Engineer: How does the starting minibinder sit on its target, a sugar-binding domain-containing protein from Arthrobacter?

Target: MDIAKDYGISRFQVARYLDEARALGIVRIDVRFPEAAAELVPEHLAAALGVEHVRISPTGADDRATRETMAQHAAAEIMSAASPGASIGVSWSRTLDLAARYVTNLPPCNIVQLAGALPVPGSGNSLELIQNLGRHDGVATWPLWAPLVVENALTAQSLRRQPEIADTLAKASSLDAAVVAVGAWVPGLSTVWNRVDNHLKLEAAEAGAVAECSGRLIDADGRPVRSELDERVLAVSLEQLQSTPRVVAVAQGAARADAVRAVLAAGFVTTLLIDEDLAVALSGR

Starting binder: SLRRQEEQLEKAAKDFNKWFEEQAEKVEEAAASASSSSSSSSSSSSSSSSSSSSSAEELAALEQAREVFEANFEQFRKGLKARQEQEEAEARRS

Here is the predicted structure of the unmutated complex.
């Protein structure tokens, strides 16, 4: 059946129209055509993106419902990577925080916190993730006793020399797997964006920052972005992620498409966990 | 599990406080040395402002590190307490 004839327009015309609508500020619209959505095959997308594996979660009724399904997939990846004595690195995101609920069994392994804490009031902070994963019998936790972003490089340098913090950062050089989130370097799509002043935002954007991963900035070619922010972050390095044999990256929402492409270009991601809307955006127009 | 995480928290807090006091002493000793040497007969020179600024920035950075570290430990303690209360509640239902 030729659905393109029934609609009388091409997929390229629809993609251009949606881009124009977003540029004009009319609305934020994520449109799926039935034929395009039905033809999303994870193996084909993985080959097109140059990543070993892709897992696509259905887009739910809202962002929360979608995040729930993605969290179940992330939990499965954590449990699959865990074996006795394995070291599994995790960064915080809303999706990964939820994933801890769905991790029902872990062998005696090591859970390593890859990014410093976000100082958030209440129980929703980044420390809950490592505490929840550490509830499993025989699991050892390696907390990173530091905030993600500090006010200046001198504070960050001092904290990196503290023995407990140094030990956790050193453990991130010998991970068996890592599970991280992809942010975009724009308002509302990066945990770091609101932690820095406008000078740092502009410096990083002028240097080409498109993506944020565990507080580290990446340009469209997958290269690290040098900026003052990198000196103020307490987290895993991109080099440590690049030396990790299994890296699972989680991203939700079509607005992260360019950021995901940038992180994939960096070459360390082996499994990409995304929702349908982002998968459509990554498959092109 | 919970006991191991509590012991880990207590050790990390003790080690951090000891380390922090050592760093603060080093910065204060460096500041005292610089002030003593610059306050001899050349106290009107600009060297004291340069030394004072660097030492003041180091002390401010250490104090910020202390404040953020204490906030992290407090959040960790609250999380462990909440989990302990949850486990006790589940045990009562069992």
């Amino acid at each position: 059946m030729d659905i393109a004839k029934d609609y009388g327009i091409s997929r390229f015309q629809v993609a251009r129209y949606l881009d124009e609508a977003r540029a004009l500020g009319i609305v934020r619209i994520d449109v799926r055509f039935p034929e395009a959505a039905a033809e999303l095959v994870p193996e084909h997308l993985a080959a097109a993106l140059g990543v070993e594996h892709v897992r696509i979660s259905p887009t739910g009724a809202d962002d929360r419902a979608t995040r729930e399904t993605m969290a179940q997939h992330a939990a499965a990846e954590i449990m699959s990577a865990a074996s006795p004595g394995a070291s599994i690195g995790v960064s915080w995101s809303r999706t990964l925080d939820l994933a801890a609920r769905y991790v029902t069994n872990l062998p005696p392994c090591n859970i390593v916190q890859l990014a410093g804490a976000l100082p958030v009031p209440g129980s929703g902070n980044s420390l809950e993730l490592i505490q929840n994963l550490g509830r499993h019998d025989g699991v050892a936790t390696w907390p990173l006793w530091a905030p993600l972003v500090v006010e200046n490089a001198l504070t960050a340098q001092s904290l990196r020399r503290q023995p407990e913090i140094a030990d956790t950062l050193a453990k991130a050089s010998s991970l068996d797997a890592a599970v991280v989130a992809v942010g975009a370097w724009v308002p509302g799509l990066s945990t770091v964006w609101n932690r820095v002043d406008n000078h740092l935002k502009l410096e990083a954007a002028e240097a080409g920052a498109v993506a944020e991963c565990s507080g580290r900035l990446i340009d469209a070619d997958g290269r690290p972005v040098r900026s003052e922010l990198d000196e103020r972050v307490l987290a895993v390095s991109l080099e440590q992620l690049q030396s990790t044999p299994r890296v699972v990256a989680v991203a939700q929402g079509a607005a992260r498409a360019d950021a995901v492409r940038a992180v994939l270009a960096a070459g360390f991601v082996t499994t990409l966990l995304i929702d349908e809307d982002l998968a459509v955006a990554l498959s092109g127009r | 599990s919970l006991r191991r995480q509590e012991e880990q928290l207590e050790k990390a807090a003790k080690d951090f406080n000891k380390w922090f006091e050592e760093q603060a002493e080093k910065v204060e000793e460096a500041a005292a040395s610089a002030s003593s040497s610059s306050s001899s007969s050349s106290s009107s020179s600009s060297s004291s402002s340069s030394s004072s600024s660097s030492s003041a920035e180091e002390l401010a950075a250490l104090e910020q590190a202390r404040e953020v570290f204490e906030a992290n430990f407090e959040q960790f303690r609250k999380g462990l307490k909440a989990r302990q209360e949850q486990e006790e509640a589940e045990a009562r239902r069992s």

Analyst: Every structure and outcome here is computed, not measured. The binder docks through helices 1 and 3. Its L9, A12, F69, F73 and F76 gather around target W145, while its W19 lies against target S158, R161, Q162 and P163. Binder Q5 and R83 hydrogen-bond to the backbone of target Q131, and binder K11 pairs with target E164.

Engineer: What does G to H at position 79, in helix 3, do?

Analyst: It brings a large predicted loss. The glycine only grazes target Q131, and with histidine the binder cannot be placed reliably. Crowding is conceivable, but there are no dependable contacts to show it. The start remains the working design.

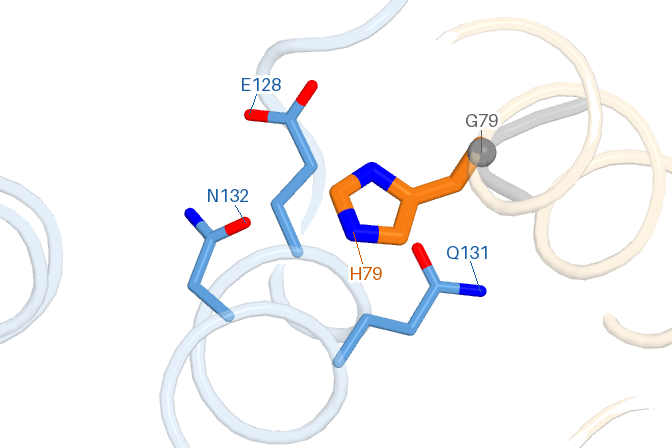
G to H at position 79, overlaid on the earlier pose, with the old residue gray, the new one orange and target E128, Q131 and N132 blue. Here and below, any dashes link polar atoms that lie close in one sampled model; a bond that most other predictions lack is treated as absent in the text.

Engineer: And R to Q at position 4, in helix 1?

Analyst: The prediction is about level, so arginine stays. It skims target G138, V139 and A140, and glutamine skims only V139, suggesting that little depends on this charge.

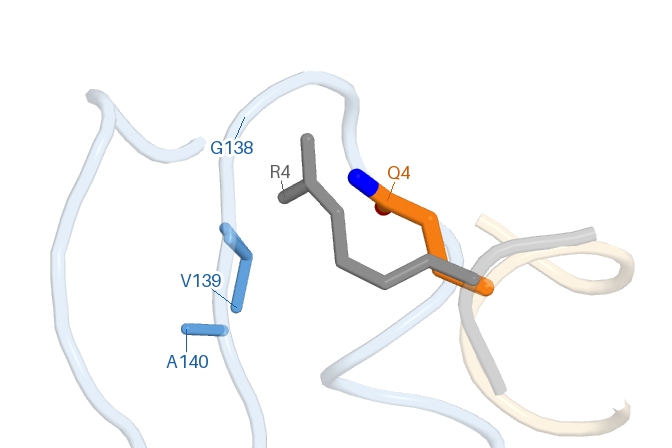
R to Q at position 4, beside target G138, V139 and A140.

Engineer: What about L to E at position 80, in helix 3?

Analyst: That is a predicted loss, and leucine is kept. Its packing against target Q131 becomes a hydrogen bond, while binder F76 loses its backbone bond to Q131 and binder W19 loses touch with target S158. Nonpolar cover seems to suit this spot better than a carboxylate, which is costly to take out of water.

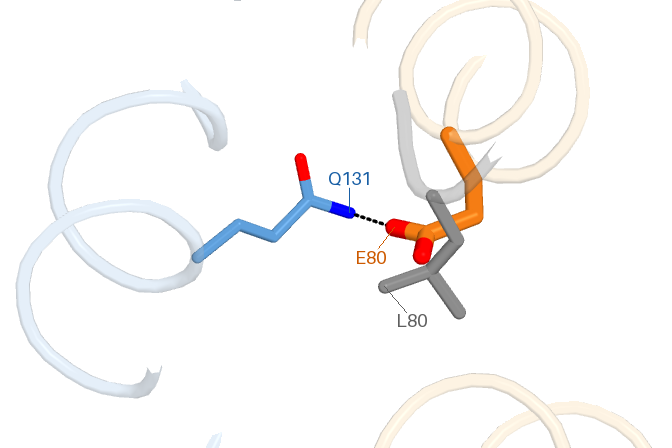
L to E at position 80, with target Q131.

Engineer: How does Q to E at position 23, in helix 1, fare?

Analyst: It gives a predicted gain and joins the working design. Glutamine has no lasting partner, whereas the similarly sized but negative glutamate forms a salt bridge with target R161. That pairing plausibly helps, and a backbone hydrogen bond also appears between binder S1 and target G134.

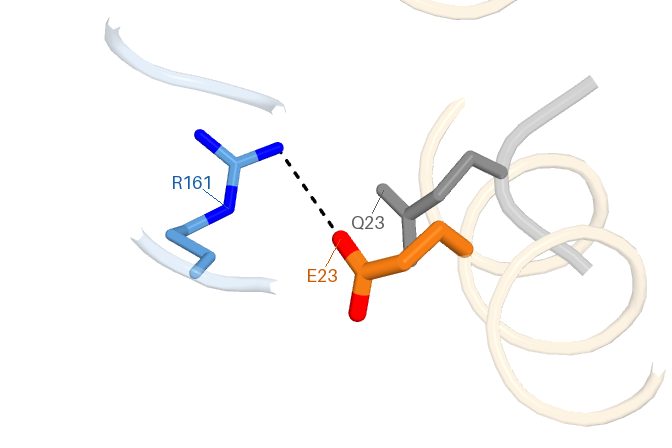
Q to E at position 23, with target R161.

Engineer: Then E to D at position 23?

Analyst: A large predicted loss follows, so glutamate stays. Aspartate, one carbon shorter, still bridges to target R161, and binder R4 and Q5 even add contacts. Reach may matter, but the contacts do not explain the drop.

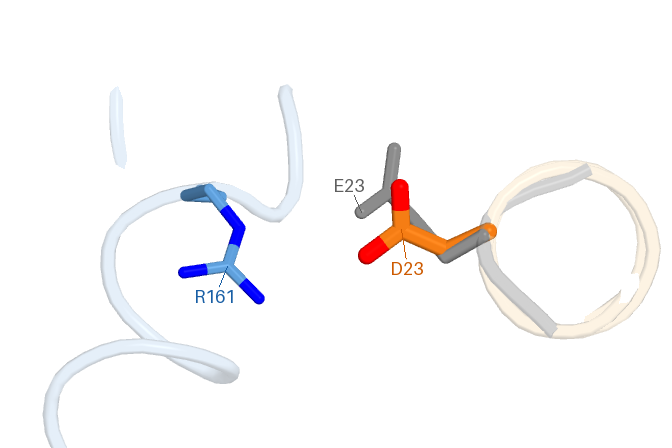
E to D at position 23, with target R161.

Engineer: What comes of F to V at position 69, in helix 3?

Analyst: Neither gain nor loss is predicted, and phenylalanine remains. Its ring rests on target W145, while the smaller valine only brushes W145 and L159. Binder D15 and N72 lose contacts, but binder Q64 gains some with target E151, N152 and T155, perhaps compensating.

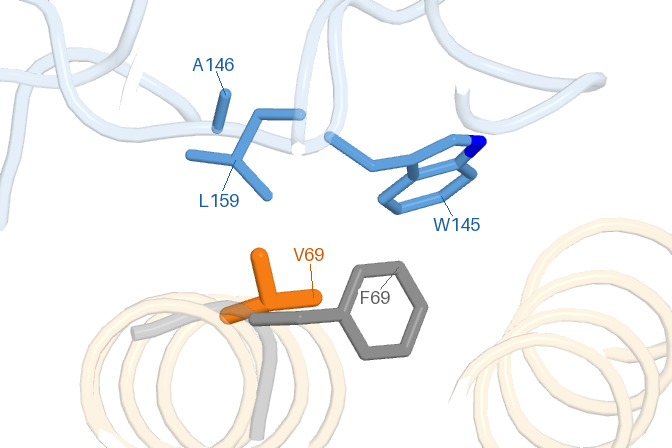
F to V at position 69, near target W145, A146 and L159.

Engineer: And W to Q at position 19, in helix 1?

Analyst: The step ends in a predicted loss, so tryptophan stays. Its broad ring system spans target S158, R161, Q162 and P163, of which glutamine keeps only P163. New packing by binder N72 and F73 apparently cannot replace that coverage.

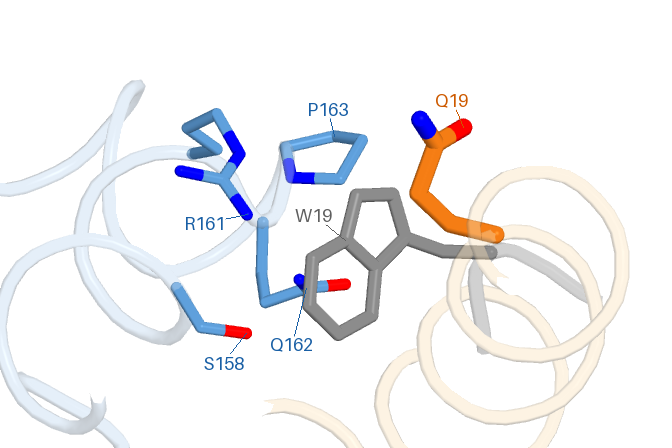
W to Q at position 19, with target S158, R161, Q162 and P163.

Engineer: What about R to F at position 83, in helix 3?

Analyst: Predicted binding holds about steady, and the change is not kept. Arginine's hydrogen bond to the backbone of target Q131 gives way to ring packing against target N132 and R135. With added contacts from binder Q5 and Q64, it looks like an even trade.

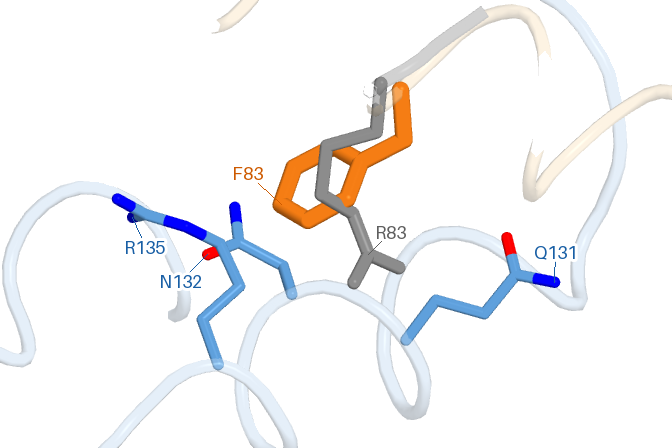
R to F at position 83, with target Q131, N132 and R135.

Engineer: How does W to H at position 19 do?

Analyst: It is set aside as a predicted loss. Like glutamine, histidine holds only target P163 out of tryptophan's patch. Binder S1 and Q5 also lose hydrogen bonds to target G134, though other contacts form. A small aromatic ring seems insufficient here.

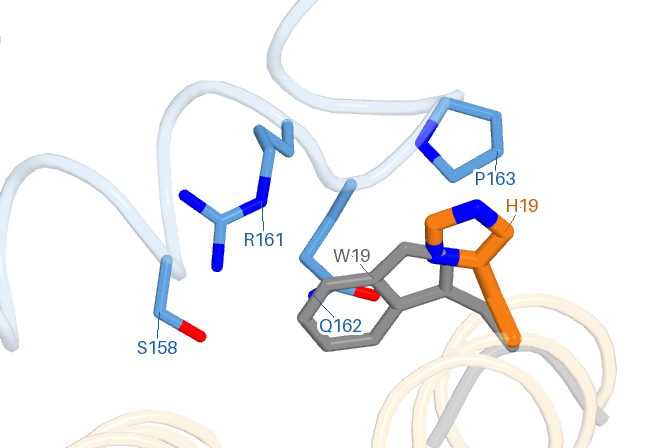
W to H at position 19, with target S158, R161, Q162 and P163.

Engineer: And Q to H at position 64, in helix 3?

Analyst: The prediction shows a loss, so glutamine remains. It sits against target T155, whereas histidine only skirts E151, N152 and T155, and binder S1, N72 and F76 shed contacts. The stiffer ring may fit this polar patch less well than a flexible amide.

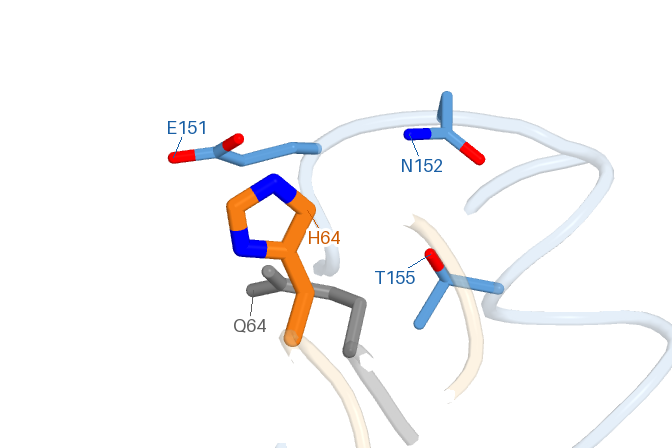
Q to H at position 64, near target E151, N152 and T155.

Engineer: What does R to L at position 83 do?

Analyst: This is a predicted gain, and L83 joins E23 in the working design. Leucine gives up the hydrogen bond to target Q131 but nestles against Q131 and N132. Binder L2, Q5 and F16 gain packing on target R135, Q131 and L159, respectively. Since phenylalanine makes no difference here, shape probably matters beyond simply removing the charge.

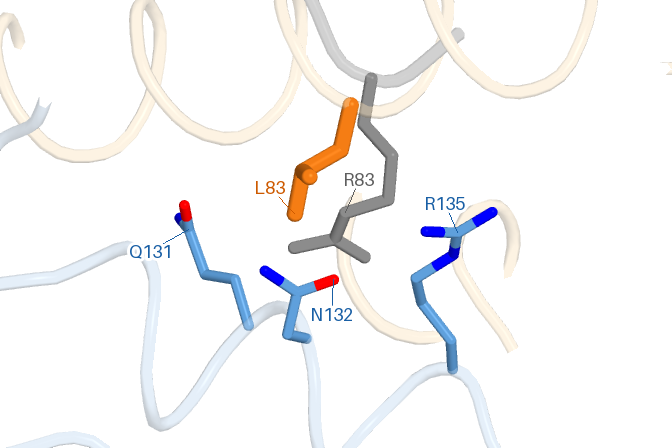
R to L at position 83, with target Q131, N132 and R135.

Engineer: How about A to L at position 65, in helix 3?

Analyst: It comes out roughly even in the prediction, and alanine stays. Contact moves from target L159 to P147 as the binder resettles. Binder F16 picks up target W145 and I165 but leaves L159, while binder W19 swaps target R161 for L159. The extra bulk seems to rearrange the interface without improving it.

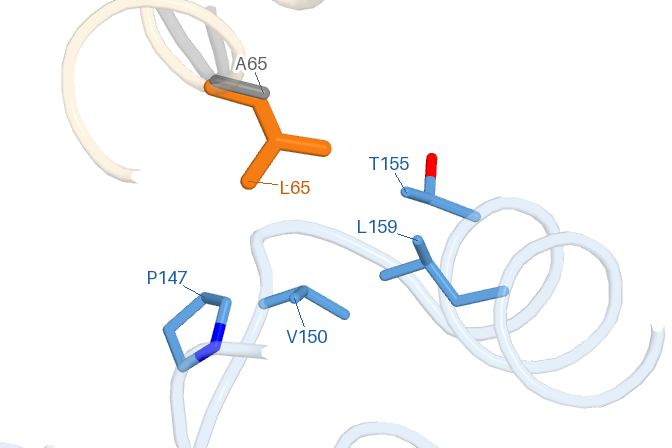
A to L at position 65, with the old binder overlaid on the new pose, near target P147, V150, T155 and L159.

Engineer: And K to Q at position 78, in helix 3?

Analyst: No real difference is predicted, so lysine remains. Neither side chain keeps hold of the target, which probably explains it, although binder E87 gains contact with target R135.

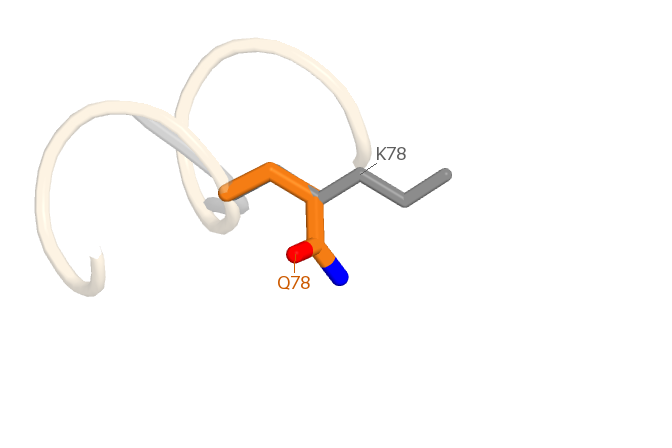
K to Q at position 78, with no target residue near enough to draw.

Engineer: What about Q to E at position 86, in helix 3?

Analyst: The step is a predicted tie and is not carried forward. Both residues only graze target R135. Unlike at position 23, the new acid forms no salt bridge, so a nearby opposite charge appears not to be enough.

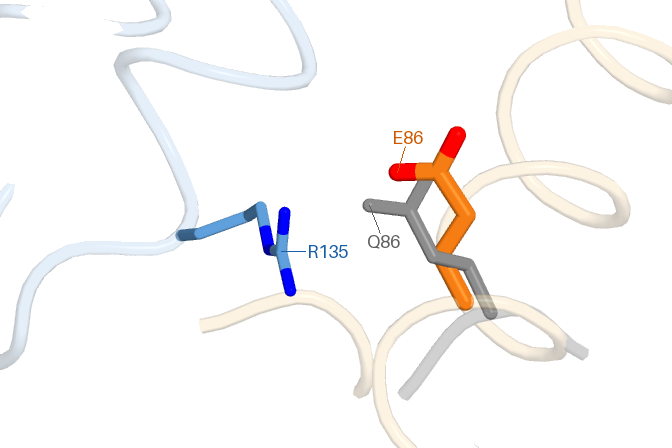
Q to E at position 86, with target R135.

Engineer: What does G to H at position 79 do in the present working design?

Analyst: This time the prediction hardly moves, and glycine is retained. It brushes target N125 and Q131, while histidine leans on target L127. The design now carries E23 and L83, so the earlier large loss seems to depend on context, though neither change can be singled out.

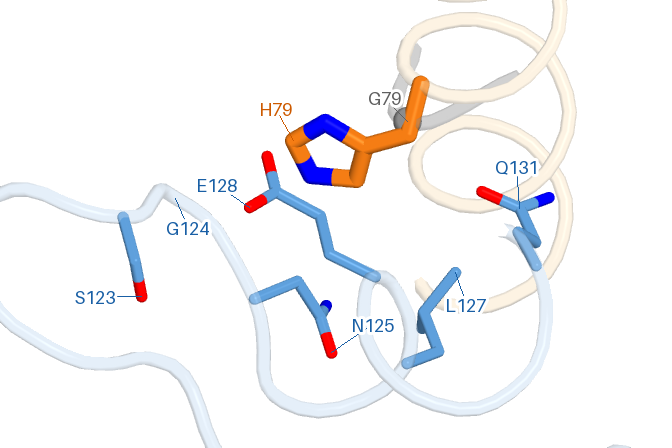
G to H at position 79, with target S123, G124, N125, L127, E128 and Q131.

Engineer: And Q to H at position 86?

Analyst: Predicted binding is essentially unchanged, so glutamine stays. Its faint touch on target R135 disappears with histidine, suggesting that it contributes little.

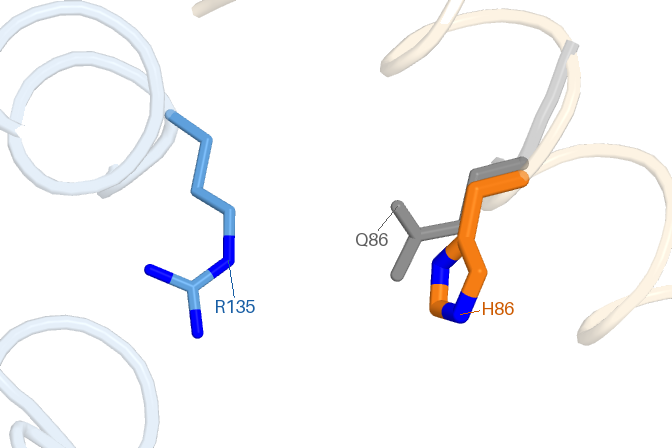
Q to H at position 86, with target R135.

Engineer: How does A to V at position 61, in helix 3, fare?

Analyst: There is no clear predicted gain or loss, and alanine is kept. Both residues rest on target L154, and valine's extra methyl groups find no new packing partner.

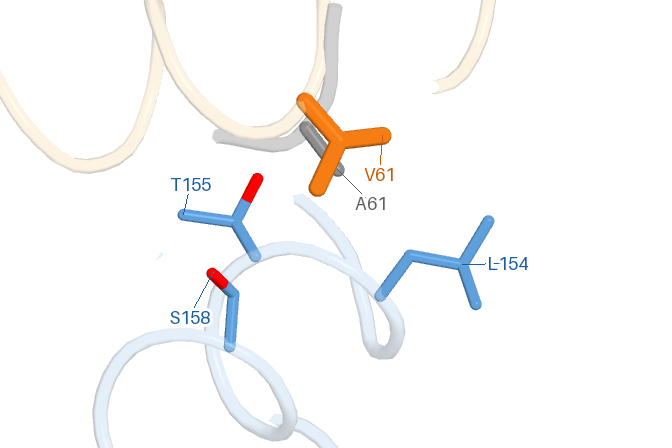
A to V at position 61, near target L154, T155 and S158.

Engineer: Which design comes out best overall?

Analyst: The one with Q to E at position 23 and R to L at position 83. It is a predicted gain over the start, with a confidently modelled interface.

Final binder: SLRRQEEQLEKAAKDFNKWFEEEAEKVEEAAASASSSSSSSSSSSSSSSSSSSSSAEELAALEQAREVFEANFEQFRKGLKALQEQEEAEARRS

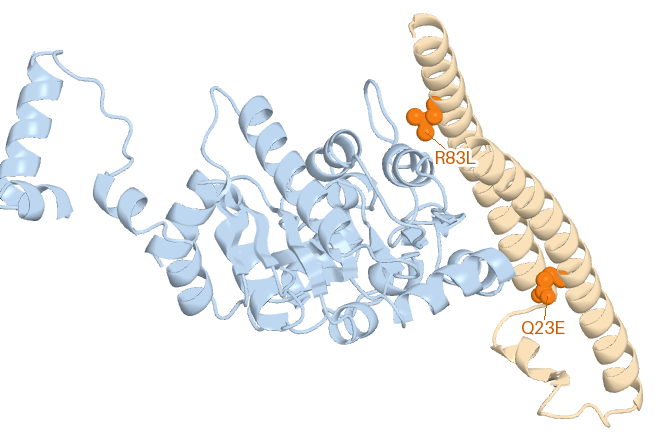
The whole final complex, with the target pale blue, the binder pale orange and the changed side chains, E23 and L83, as orange spheres.

Engineer: So what does this target want from a binder?

Analyst: The predictions favor a broad aromatic at binder position 19, with tryptophan covering target S158 and R161 through P163, and glutamate at 23 to pair with R161. Around target Q131 and N132 they favor leucines at binder 80 and 83, so even polar target residues can offer a surface for packing. Glutamine suits binder 64, beside target N152 and T155. The nonpolar cluster around target W145 persists, though only its F69 is varied, and that position tolerates valine.

They disfavor glutamine or histidine at binder 19, aspartate at 23, glutamate at 80 and histidine at 64, and histidine at 79 is a risk that varies with context. The changes tried at 4, 61, 65, 78 and 86 make little predicted difference.